Nanobody design against a bacterial DUF190 domain-containing protein

Target sequence: MQVPKNALLLRIFIGESDRDDGHPLYESIVLKAREMHLAGATVLRGPMGFGKSSRLHTTKILRLSEDLPLVIEIVDSEDKINSFLPVLETIMTSGLVTLEKVQVLQYGAVSS

Starting nanobody, numbered sequentially along the chain: EVQLVESGGGLVQAGGSLRLSCVASGITLGDSALAWYRQPPGNERDWVATIYKSYRPVADSVKGRFTVSRDNAKNTLYLQMNSLEPEDTATYYCWDGRYKIWGQGTLVTVSS

Modelled complex:
């Protein structure tokens, strides 16, 4: 599997407690990306954030929200990312989805 | 009950144009993420185009030649195909990810 120099970064902003058919949404996204042979997916957990509801998400305030913000990052070719978007919509309930153009300097082992 | 029906395929000379239609019944397309795929004879389905809200990417192999659009009043997704090449010969399918449904396909044959 090869990622071209000119690629897309897909960022998906969701809550840790978001669900897809009873399963953690972040897990469903990562597994579906793997099933579709995307080059990789990384889930990042934020210590604090808020979204459309303006509800504050943090571990520091026990009475406000337990639902920590997550960012899932996927880098792949334009074709792969764009073919993933309709599938992503089937499992997303809410959240923010952004695309950025990136240059990939290295993917996988460095060859001589 | 829920159906996607493609139409507009046929035989066309290289350099010609076709507009494919995908009409939904039993559902409203709205602003849902939709996609066009194609299956060349003896091959697997390849992604062709996505419409995701205002974002309307197409595969690299058809960039500058194909465009995707939708007409919500007619509950129809379109694929405008210009400057057709023999390599575009395939059965074209529309896909709605919300309902996980395919249309029956419409055959496009491009002669040299």
């Amino acid at each position: 599997m090869q990622v071209p120099k000119n690629a897309l970064l897909l960022r998906i902003f969701i809550g840790e407690s978001d669900r897809d058919d009873g399963h953690p949404l972040y897990e469903s996204i990562v597994l579906k990306a793997r099933e579709m042979h995307l080059a990789g997916a990384t889930v990042l957990r934020g210590p604090m954030g808020f979204g459309k509801s303006s509800r504050l998400h943090t571990t520091k305030i026990l009475r406000l929200s337990e639902d920590l913000p997550l960012v899932i990052e996927i880098v792949d070719s334009e074709d792969k990312i764009n073919s993933f978007l309709p599938v992503l919509e089937t499992i997303m309930t809410s959240g923010l989805v952004t695309l950025e153009k990136v240059q990939v300097l290295q993917y996988g082992a460095v060859s001589s | 009950e829920v159906q996607l029906v493609e139409s507009g395929g046929g035989l066309v000379q290289a350099g010609g144009s076709l507009r494919l239609s995908c009409v939904a019944s039993g559902i409203t397309l709205g602003d849902s993420a939709l996609a066009w795929y194609r299956q060349p004879p003896g091959n697997e389905r390849d992604w062709v185009a996505t419409i995701y809200k205002s974002y309307r990417p197409v595969a690299d192999s058809v960039k500058g030649r194909f465009t995707v659009s939708r007409d919500n009043a007619k509950n129809t997704l379109y694929l405008q195909m210009n400057s057709l090449e023999p390599e575009d010969t395939a059965t074209y399918y529309c896909w709605d990810g919300r309902y996980k449904i395919w249309g029956q396909g419409t055959l496009v044959t491009v002669s040299s």

All structures and outcomes here come from computed predictions of the interface, and no affinity was measured.

Candidate 1. Y55P replaced a binder CDR2 tyrosine that hydrogen-bonded to target N82 and lay against N82, L85 and L99. The candidate was inferior to the starting design by the score, and its position on the target became uncertain. Proline has neither the reach nor the hydroxyl of tyrosine, so it probably could not make those contacts.

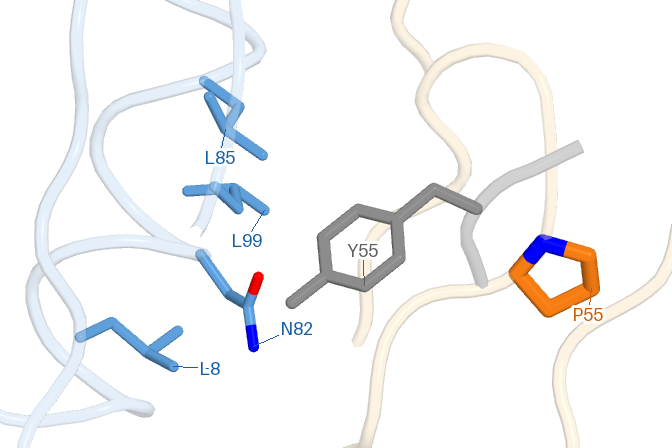
Y55P near target L8, N82, L85 and L99, with the old side chain in gray, the new one in orange and target residues in blue. Each close-up shows one of several predicted models, with close polar atoms joined by dashes; the text counts only contacts that most of the models share.

Candidate 2. L34N/Y55D changed a CDR1 leucine that only grazed target P86, along with the same tyrosine. The modelled interaction got weaker, and no reliable binding mode emerged. A short, charged aspartate seems ill suited to the target's two leucines, although the effects of the two swaps could not be separated.

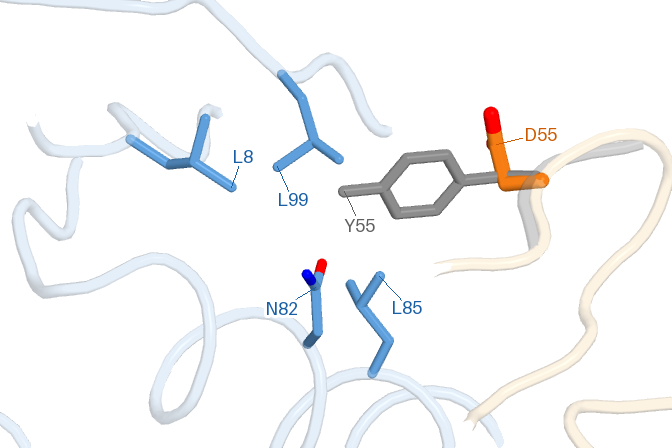
Y55D, laid onto the earlier design's pose, near target N82, L85 and L99.

Candidate 3. S32R/Y99H altered a CDR1 serine in faint contact with target E89 and a CDR3 tyrosine with no steady contact. This candidate was expected to be a stronger binder and became the best design so far. R32 still only brushed E89, and H99 made no lasting contact. Binder R98 gained a hydrogen bond to the E89 backbone, while binder A33 lost its backbone hydrogen bond to that residue. Extra positive charge near a glutamate may have helped, but neither swap was tested alone.

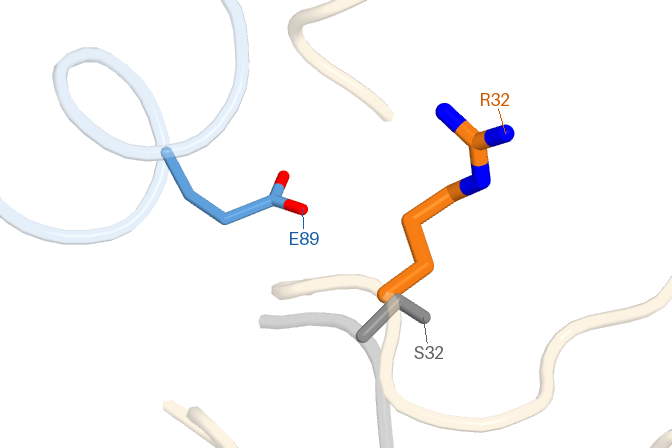
S32R beside target E89.

Candidate 4. T50H replaced a CDR2 threonine that hydrogen-bonded to the backbone of target N82 and rested on P86. The score was about level with the best design so far, and the swap was not kept. H50 lay against target L85 and P86 without the hydrogen bond. Binder A35, D60 and K100 gained packing as A33, W47 and Y52 lost some, suggesting an even trade.

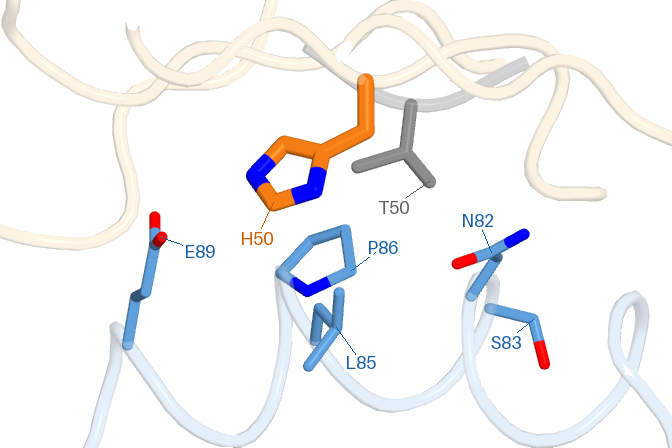
T50H among target N82, S83, L85, P86 and E89.

Candidate 5. Y55F removed just the hydroxyl from the binder tyrosine that contacted target N82, L85 and L99. The modelled interaction weakened, and the complex could not be predicted with confidence. Because the ring remained, the result suggests that the hydrogen bond to N82 mattered and that aromatic bulk alone was insufficient.

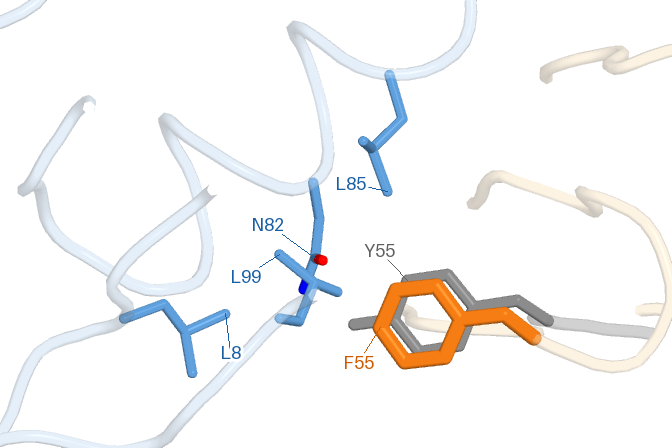
Y55F near target N82, L85 and L99.

Candidate 6. A33Y enlarged a CDR1 alanine that sat against target P86 and E89. By the score it was far inferior to the best design so far, with no dependable placement on the target. The alanine lay close to the target helix, where there was probably no room for a ring.

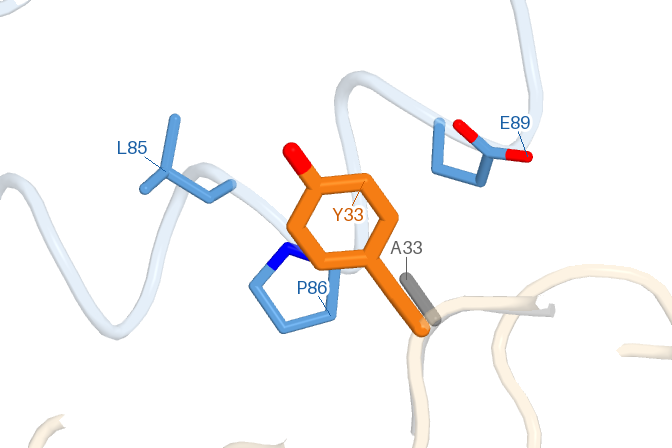
A33Y next to target L85, P86 and E89.

Candidate 7. L34Y put a tyrosine in place of the binder leucine at the fringe of target P86. Predicted binding was essentially unchanged, so the leucine stayed. Y34 had no steady target contact, which may explain why its bulk was tolerated. Binder R32 formed a salt bridge with target E89 and A35 met P86, but A33, T50 and Y52 each gave up some packing.

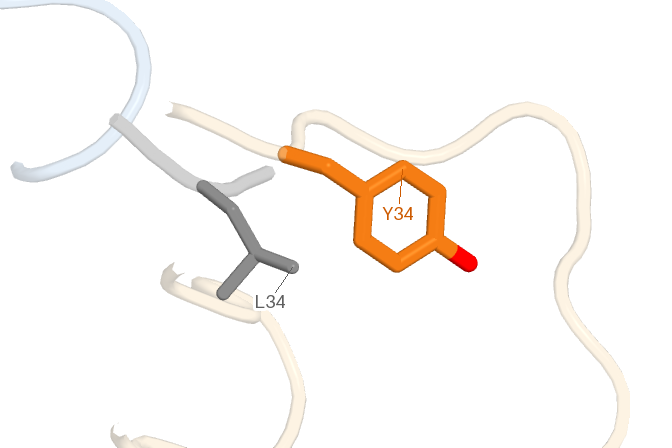
L34Y, with no target residue close enough to be drawn.

Candidate 8. T50E introduced an acid at the binder threonine that contacted the target's N82 backbone and P86. A much weaker binder was expected, and the model settled on no clear arrangement. Since the larger histidine had been tolerated, the likelier problem was a negative charge buried against a largely nonpolar patch.

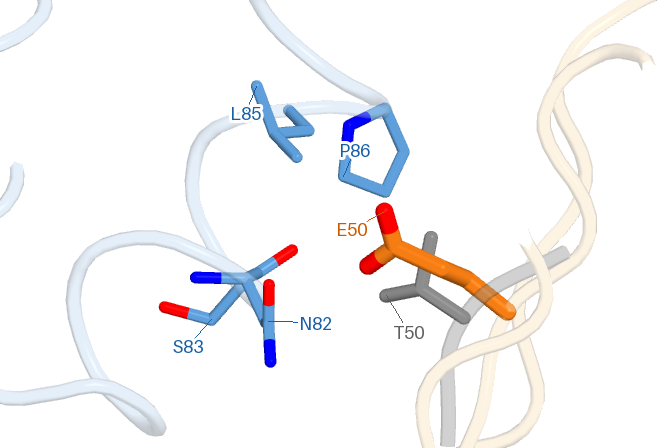
T50E facing target N82, S83, L85 and P86.

Candidate 9. Y55V/G97R swapped the binder tyrosine at target N82, L85 and L99, and a CDR3 glycine that just reached target T90. The modelled interaction got much weaker and the pose became unreliable. Valine could not supply the tyrosine's hydrogen bond, and arginine may have crowded the interface, but the share of each was unknown.

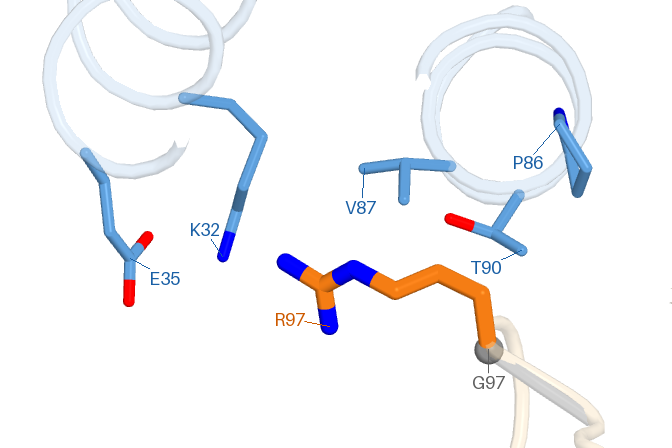
G97R, laid onto the earlier design's pose, near target K32, E35, P86, V87 and T90.

Candidate 10. W95F shrank a CDR3 tryptophan that lay on target P86 and V87. It proved far superior by the score and was carried forward with S32R/Y99H. F95 contacted target P86 and T90, binder A35 reached P86, and binder R32 settled against E89 with a salt bridge. Binder Y52 left E89, and R98 lost both its hydrogen bond to the E89 backbone and its packing on T90. The smaller ring probably let the nanobody seat better on the helix while keeping P86 covered.

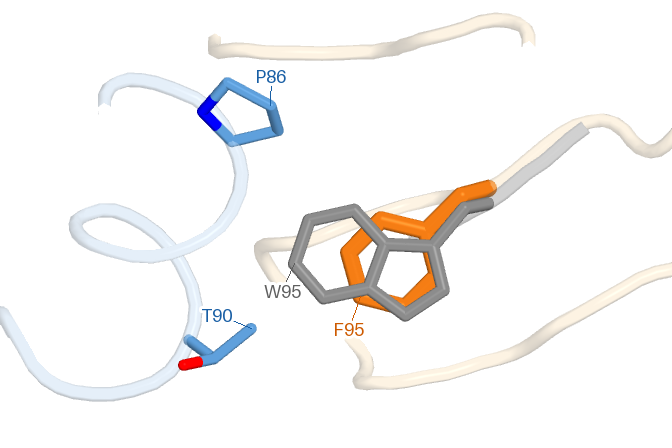
W95F by target P86 and T90, with the old binder laid onto the new pose.

Candidate 11. K100D reversed the charge of a CDR3 lysine that lay along target T90 and hydrogen-bonded to its backbone. Against the new best design so far, the modelled interaction was much weaker. D100 held no steady contact, binder R32 lost its salt bridge to target E89, and A35 left P86, although Y52 and F95 gained some packing. Aspartate was probably too short to reach T90, and it could not donate the hydrogen bond.

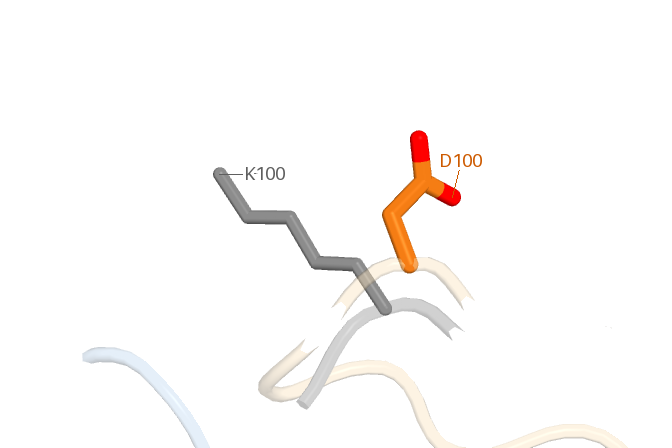
K100D, with the old binder laid onto the new pose and no target residue close enough to be drawn.

Candidate 12. A35W/K100N changed the CDR1 alanine touching target P86 and the same lysine at T90. The pair was far inferior by the score and gave no trustworthy complex. Tryptophan may have collided with the helix, and asparagine may have fallen short of T90. Either could account for the result.

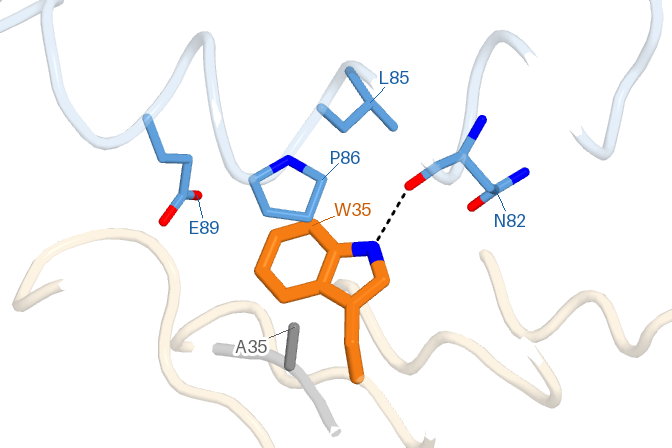
A35W near target N82, L85, P86 and E89.

Candidate 13. R98L made a hydrophobic residue of the CDR3 arginine lying against target E89. This was expected to be a much weaker binder. L98 touched target T90 instead, binder R32 lost its packing and salt bridge with E89, and binder D60 came away from target D79. The acidic E89 appeared to favor a long, positive neighbor at this position.

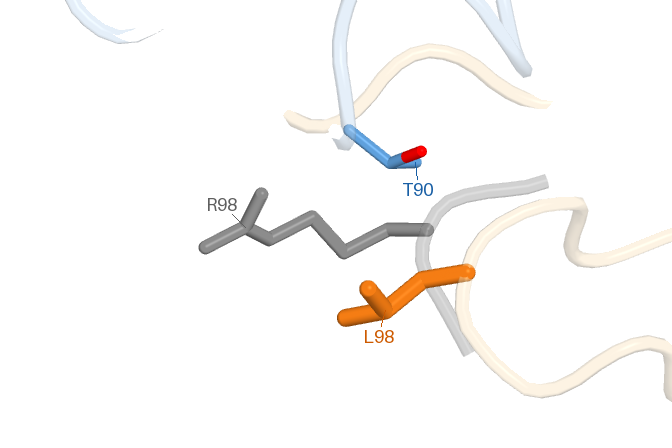
R98L beside target T90, with the old binder laid onto the new pose.

Candidate 14. Y55D/R98Y replaced both the binder tyrosine at target N82, L85 and L99 and the arginine at target E89. The modelled interaction weakened sharply, leaving the docking uncertain. Both positions had already been sensitive to single swaps, so each may have contributed.

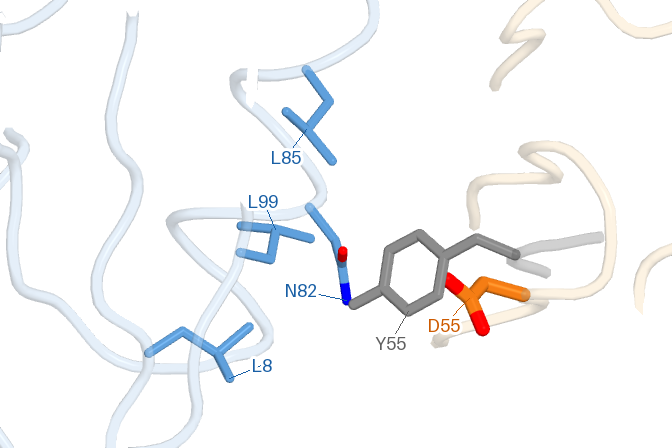
Y55D near target L8, N82, L85 and L99.

Candidate 15. P57L put a leucine in place of the CDR2 proline resting on target N82. The candidate was far inferior by the score, and no convincing pose was found. Leucine probably took up too much room beside N82, which binder W47, T50 and Y55 also contacted.

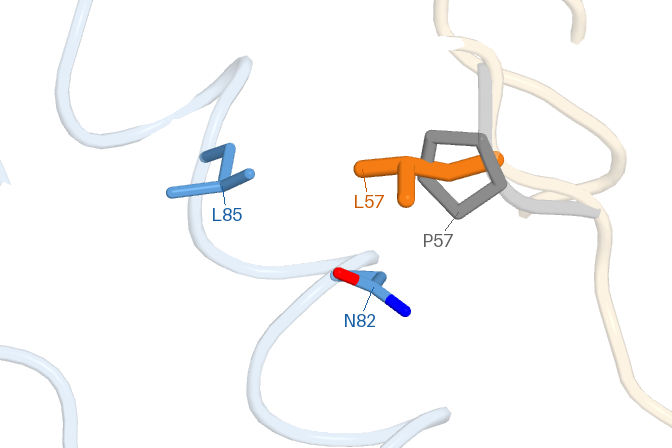
P57L, laid onto the earlier design's pose, near target N82 and L85.

Candidate 16. P57A exchanged the same proline at target N82 for alanine. The modelled interaction got stronger, making this the best design so far. A57 kept the contact with N82, and binder T50 gained packing on target L85. Taken with the leucine result, this suggested that a small side chain let CDR2 fit more closely and that the proline ring was dispensable.

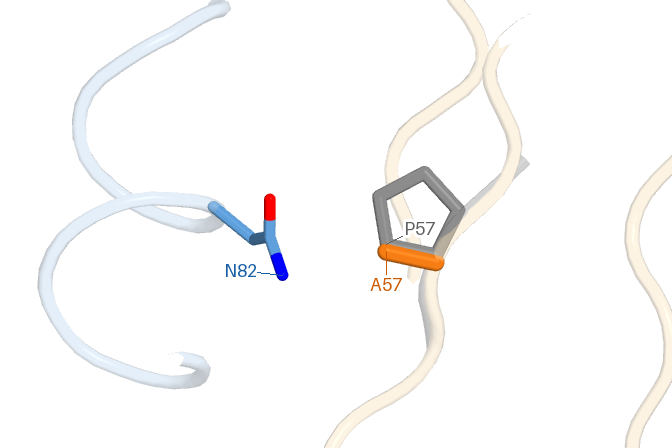
P57A against target N82.

Candidate 17. T50S removed a methyl group from the binder threonine, which now touched target L85 and P86 as well as hydrogen-bonding to the N82 backbone. A weaker binder was expected, and the swap was dropped. S50 made only slight contact with N82 and P86, while binder R32 lost packing on target E89 and W47 on D79. Binder D60 was no longer close to the like-charged target E78, but this did not compensate. Serine probably filled too little space, whereas histidine had kept the packing and done no harm.

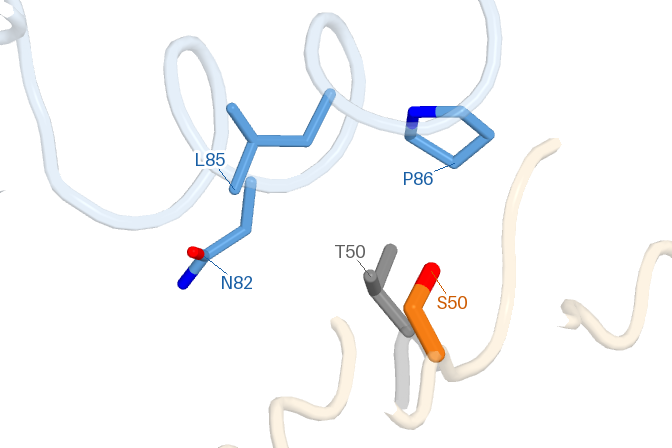
T50S near target N82, L85 and P86.

The best design overall was candidate 16, carrying S32R/P57A/W95F/Y99H. It was far superior to the starting design by the score, and its interface was predicted with confidence.

Final sequence: EVQLVESGGGLVQAGGSLRLSCVASGITLGDRALAWYRQPPGNERDWVATIYKSYRAVADSVKGRFTVSRDNAKNTLYLQMNSLEPEDTATYYCFDGRHKIWGQGTLVTVSS

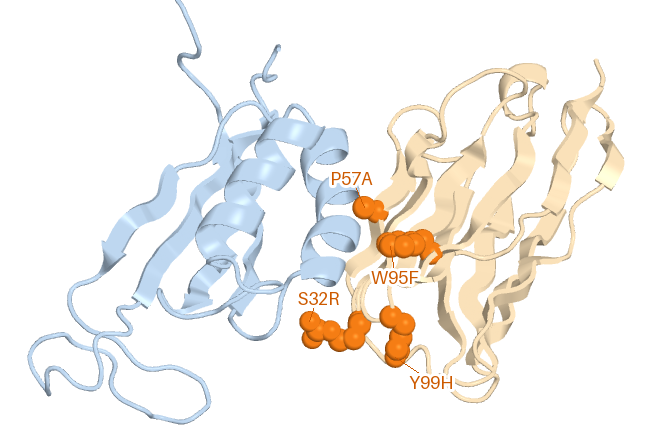
The final complex, with the target in pale blue, the binder in pale orange and the side chains that differ from the start as orange spheres.

The predictions favored a close fit along the target's helical stretch from E78 to T90. Around target N82, L85 and L99, they favored tyrosine at binder position 55, with both ring and hydroxyl, and a small alanine at 57. Position 50 needed enough uncharged bulk to cover L85 and P86, which threonine or histidine supplied. Over P86 and T90, phenylalanine at 95 was much preferred to tryptophan. Near E89 and T90, the favored side chains were long and positive: binder R32 and R98 both formed salt bridges with E89 in the final model, and K100 lay on T90. The R32 swap, however, was never separated from Y99H.

At the other end of the helix, binder W47 covered target D79, N82 and S83, binder K63 paired with E78, and binder D60 sat near the like charges of E78 and D79. None of these three binder positions was varied. The predictions argued against any tested replacement of Y55, bulk at 33 or 57 and possibly 35, an acid at 50 or 100, serine at 50, and loss of the arginine at 98.